The target is an ATP synthase F1 complex delta/epsilon subunit N-terminal domain-containing protein from Chloroflexota.

Target sequence: MATEPIHLVVLTPSEVLLASSQVKQVHAHLADGGSIGILPRHAPLIAETVAAPLTYVDEQGRHTLELEPGILHIDRSGVTVLTSGRSHPAQAAQSPVEQADS

Starting nanobody, numbered sequentially along the chain: QVQLVESGGGLVQPGGSLRLSCAASGRGGSLSNFIILAWFRQAPGQGLEAVATISTSEGITYYADSVKGRFTISRDNSKNTLYLQMNSLRAEDTAVYYCAAVDVSYPPRAYWGQGTLVTVSS

Every structure and effect on binding below is a computational prediction, not a measurement.

## Candidate 1

Q: In the binder's CDR3, A100 grazes target L82, and V102 rests on L11 and L82. Does A100V+V102Y bind better or worse than the starting design?

A: Far worse, by prediction. No reliable binding arrangement emerges. Crowding near target L82 is plausible, but neither substitution can be blamed alone.

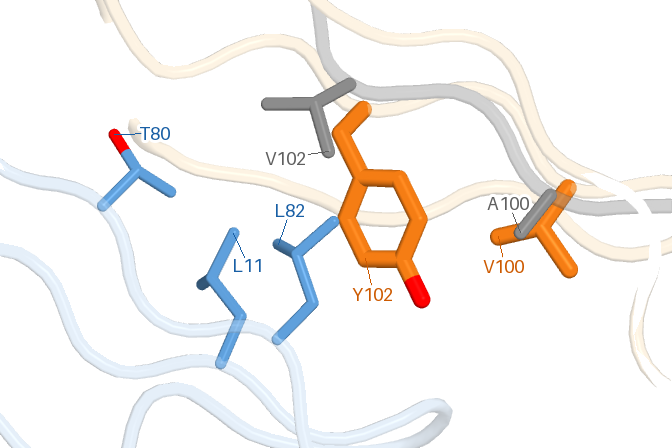
A100V+V102Y near target L11, T80 and L82, with old side chains gray, new ones orange and target residues blue. In every panel, a dashed line is a polar contact in that particular model; only those that persist from model to model count as bonds in the text.

## Candidate 2

Q: In CDR2, S55 hydrogen-bonds to target H73 and Y62 to target E48, and both touch I46. Is S55H+Y62M better, worse or the same?

A: Much worse in the model, which cannot place the binder confidently. Histidine may be too large, and methionine lacks tyrosine's hydrogen-bonding hydroxyl.

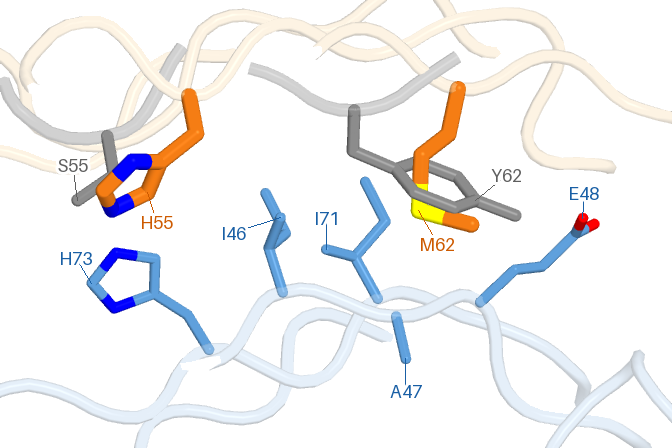
S55H+Y62M near target I46, E48 and H73.

## Candidate 3

Q: CDR2's I60 lies against target L45 and I46, and CDR3's A110 against target L11. Is I60N+A110Y favourable or unfavourable?

A: Strongly unfavourable, as computed. The docking becomes uncertain, leaving no contacts to interpret. Tyrosine may not fit where alanine sits, though it is not tested alone.

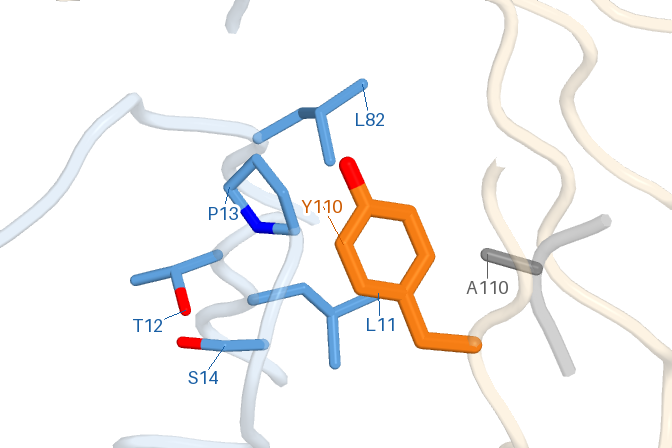
A110Y near target L11, T12 and P13.

## Candidate 4

Q: How does S55L alone change binding, replacing the serine that touches target I46 and hydrogen-bonds to H73?

A: It sharply erodes predicted binding, and no convincing complex forms. Leucine adds bulk and removes the hydroxyl, so this position probably needs small size, a hydrogen bond, or both.

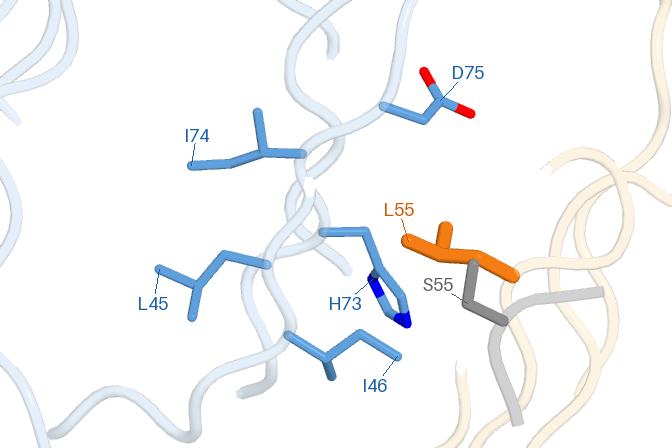
S55L near target I46, H73 and D75.

## Candidate 5

Q: CDR2's T53 and S55 both contact target I46, with S55 also bonding to H73. Would T53A+S55Q bind better or worse?

A: Worse; modelled binding drops steeply. A53 still touches I46 and Q55 still bonds to H73, but binder S57 and E58 lose contact with target D75. Keeping the H73 bond is apparently insufficient; the longer glutamine may displace the loop.

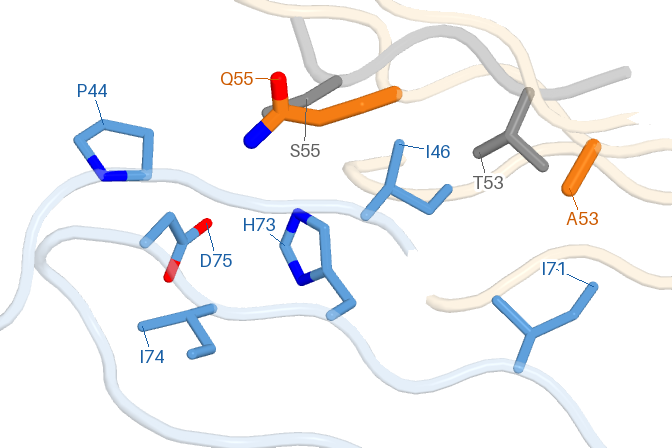
T53A+S55Q near target I46, H73 and D75.

## Candidate 6

Q: CDR1's I36 sits on target H73 and T80, while CDR2's T56 has no lasting contact. How does I36F+T56V compare with the parent, still the starting design?

A: It is predicted to be better and becomes the parent. F36 keeps both contacts and adds target I71 and L82, although binder Y62 leaves I71. V56 still has no consistent partner. The ring plausibly fills out a hydrophobic patch, but an indirect contribution from V56 remains possible.

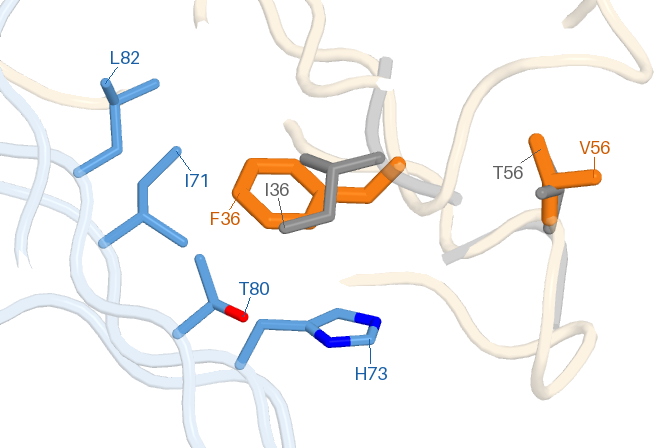
I36F+T56V with target I71, H73, T80 and L82.

## Candidate 7

Q: CDR2's E58 touches target P44 and the similarly charged D75, while V102 contacts target L11. Is E58R+V102Y favourable?

A: No, it is computed to be highly unfavourable. R58 only brushes P44. Y102 reaches L11 and L82, but the binder shifts, taking F36 and framework F40 off target I71. The tyrosine's bulk may outweigh any relief of charge repulsion.

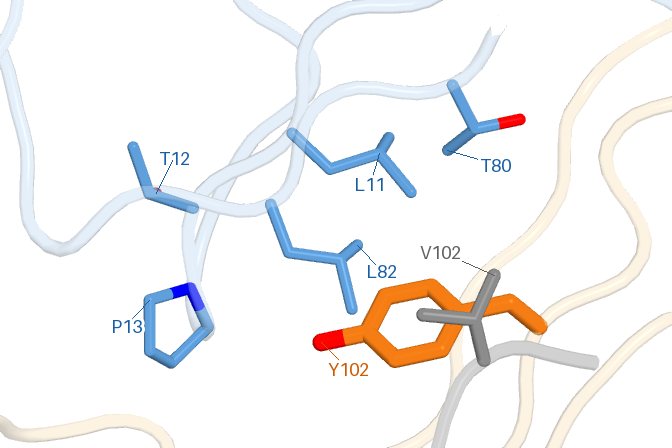
V102Y near target L11, P13 and L82.

## Candidate 8

Q: T53 meets target I46 and I71, and CDR3's P108 meets target V9. What does T53W+P108F do to binding?

A: It greatly weakens predicted binding. W53 adds target E48 and F108 adds H7 and A19, yet the binder moves, separating F36 from target T80 and breaking the S57 bond to target D75. The added contacts seem to come at the expense of the existing fit.

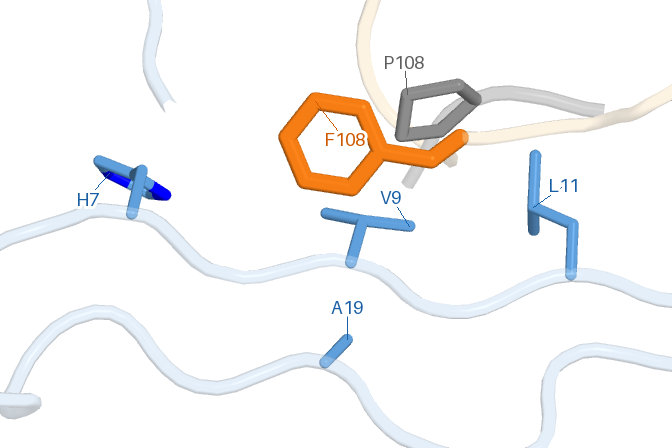
P108F near target H7, V9 and A19.

## Candidate 9

Q: CDR3's V104 makes no consistent target contact. Does V104L bind better or worse than the parent?

A: Better; predicted binding improves, and the substitution is carried forward. L104 reaches target V9, and binder P108 gains target V16. Leucine's extra length probably bridges a gap to this hydrophobic strand surface.

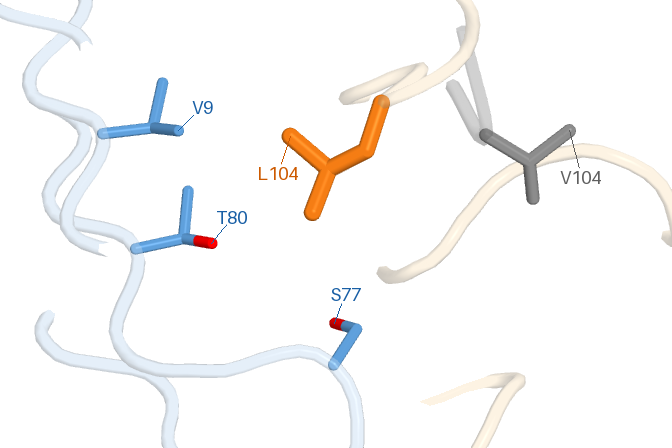
V104L near target V9, S77 and T80.

## Candidate 10

Q: CDR1's I35 leans on target H73 and D75, and V102 on target L11 and L82. Is I35L+V102F better, worse or the same?

A: Far worse, as modelled. L35 merely skims the target. F102 keeps both partners, but the binder is displaced, and F36 and F40 lose target I71. The resemblance to candidate 7 suggests that a ring at 102 pries the interface apart.

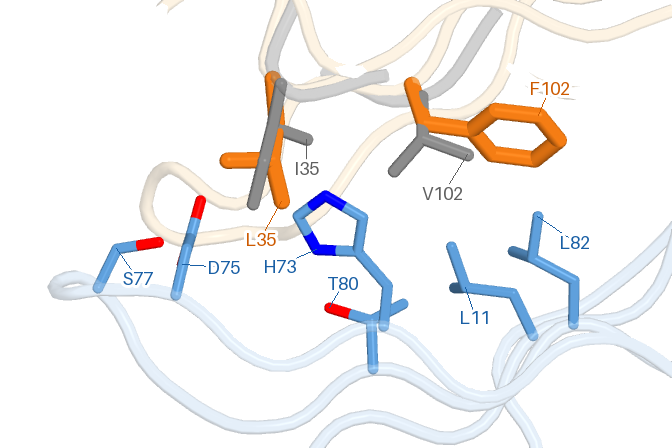
I35L+V102F near target L11, H73, D75 and L82.

## Candidate 11

Q: Binder E58 contacts target P44 and D75, and I60 contacts target L45 and I46. Is E58N+I60L favourable or unfavourable?

A: Neither; the prediction looks neutral, so the parent stays. N58 hardly reaches P44, while L60 covers P44 and I46. Removing charge repulsion may offset lost packing, or these contacts may matter little.

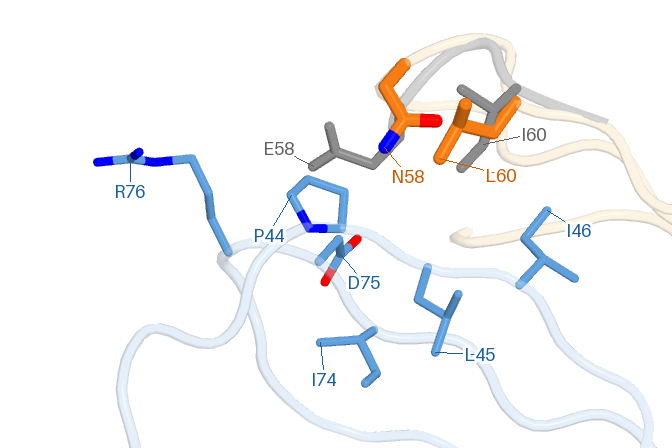
E58N+I60L near target P44, I46 and D75.

## Candidate 12

Q: S55 bonds to target H73, while Y62 lies along target I46, A47 and E48, bonding to the last. How does S55R+Y62T affect binding?

A: It severely erodes expected binding, leaving no dependable placement. Arginine probably overfills the serine's space, and threonine may be too short to stand in for tyrosine.

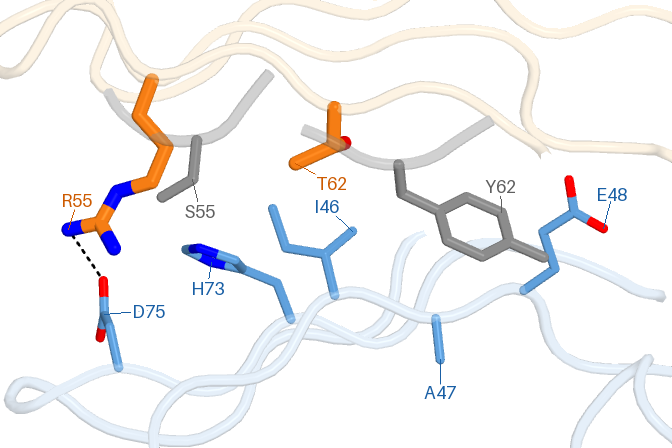
S55R+Y62T near target I46, E48 and H73.

## Candidate 13

Q: Binder I35 rests against target H73 and D75, and A110 against target L11. Would I35V+A110S bind better or worse?

A: Better; computed binding improves, making this the parent. V35 touches its partners only lightly, S110 hydrogen-bonds to the backbone of target T12, and binder T53 gains target I71. Serine may help by anchoring CDR3 with little added bulk, though the two substitutions are not separated.

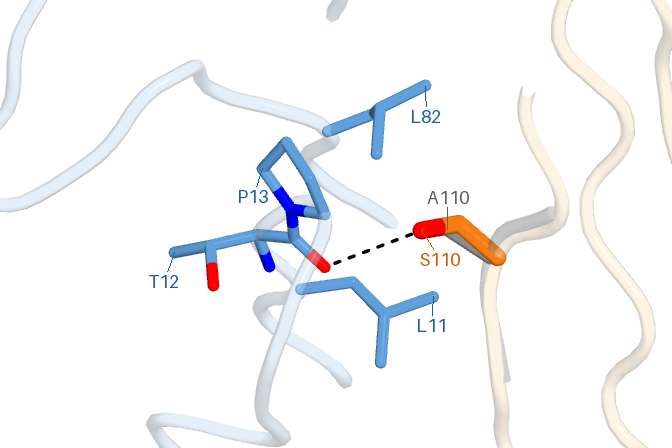
A110S near target L11, T12 and P13.

## Candidate 14

Q: Binder T53 sits against target I46 and I71. Is T53L better than the parent, worse or the same?

A: Worse, by prediction. L53 keeps both contacts and binder Y62 gains I71, but F36, A50 and S55 lose target I71, E48 and I46, respectively. Leucine suits the hydrophobic surface chemically, yet its size probably disturbs its neighbours.

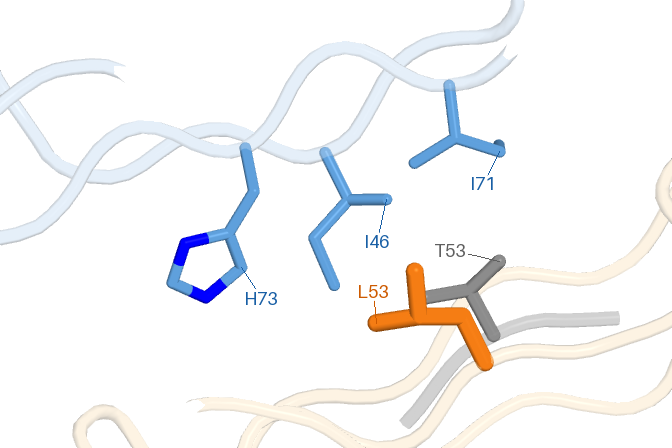
T53L near target I46, I71 and H73.

## Candidate 15

Q: Binder V35 brushes target H73 and D75, and L104 contacts target V9. Is V35L+L104I favourable or unfavourable?

A: Unfavourable in the model. L35 settles on target H73 and T80, but I104 loses V9, P108 loses target V16, and Y62 no longer bonds to target E48. Isoleucine, like valine, branches near the backbone and may lack leucine's reach.

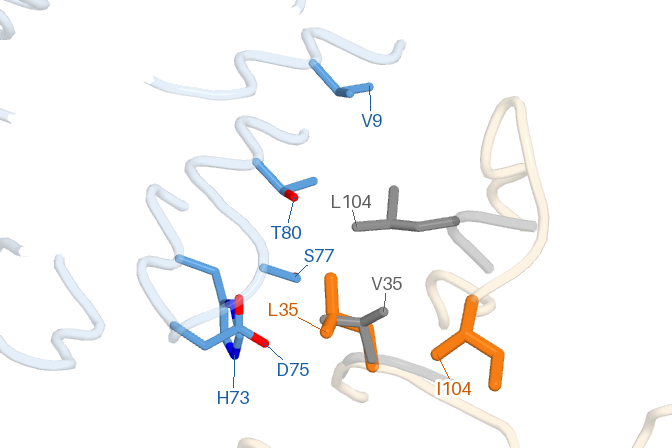
V35L+L104I near target V9, H73 and T80.

## Candidate 16

Q: E58 touches target P44 and D75, and I60 spans target P44, L45 and I46. How does E58G+I60D change binding?

A: It leaves predicted binding about as is, and the parent is kept. G58 has no stable contact, D60 only grazes I46, and binder S57 loses its bond to D75. The contacts do not explain why these losses cost so little.

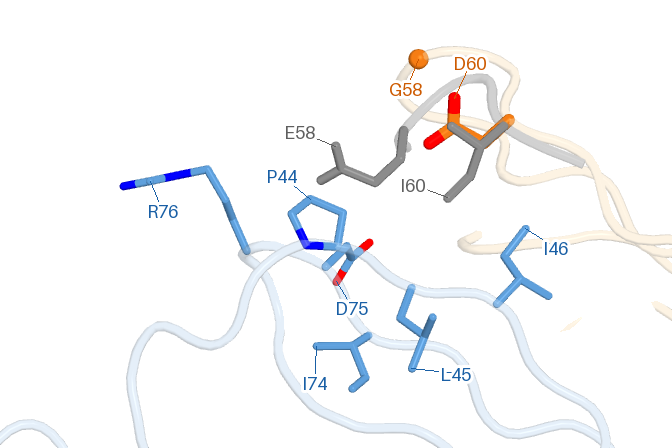
E58G+I60D near target P44, I46 and D75.

## The resulting design

Candidate 13 is the best overall. It carries I35V+I36F+T56V+V104L+A110S and has a confidently modelled interface, with predicted binding far better than the starting design's.

Final sequence: QVQLVESGGGLVQPGGSLRLSCAASGRGGSLSNFVFLAWFRQAPGQGLEAVATISVSEGITYYADSVKGRFTISRDNSKNTLYLQMNSLRAEDTAVYYCAAVDLSYPPRSYWGQGTLVTVSS

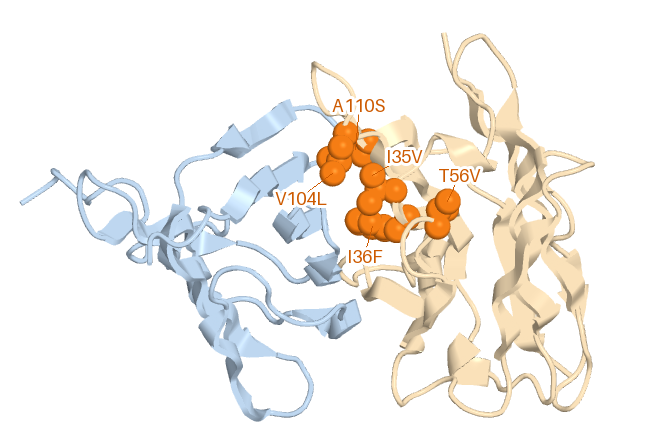
The final complex, with the target pale blue, the binder pale orange and the substituted side chains as orange spheres.

The predictions favour a binder that covers the target's hydrophobic strands with closely fitted side chains. Aromatic F36 and F40 lie on target I71 and L82, and W112 on P13 and L82. Compact V102 meets target L11 and L82, while leucine at 104 reaches V9, the only gain traced to a single substitution.

Around that core, they favour hydroxyl-bearing residues: S55 bonding to target H73, Y62 to E48, and S110 to the T12 backbone. Binder positions 58 and 60 appear more forgiving, tolerating both paired replacements.

The main thing to avoid is extra bulk where the fit is already close. Every candidate that enlarges 53 or 55, or puts a ring at 102 or 110, is predicted to bind worse, although only 53 and 55 are tested alone.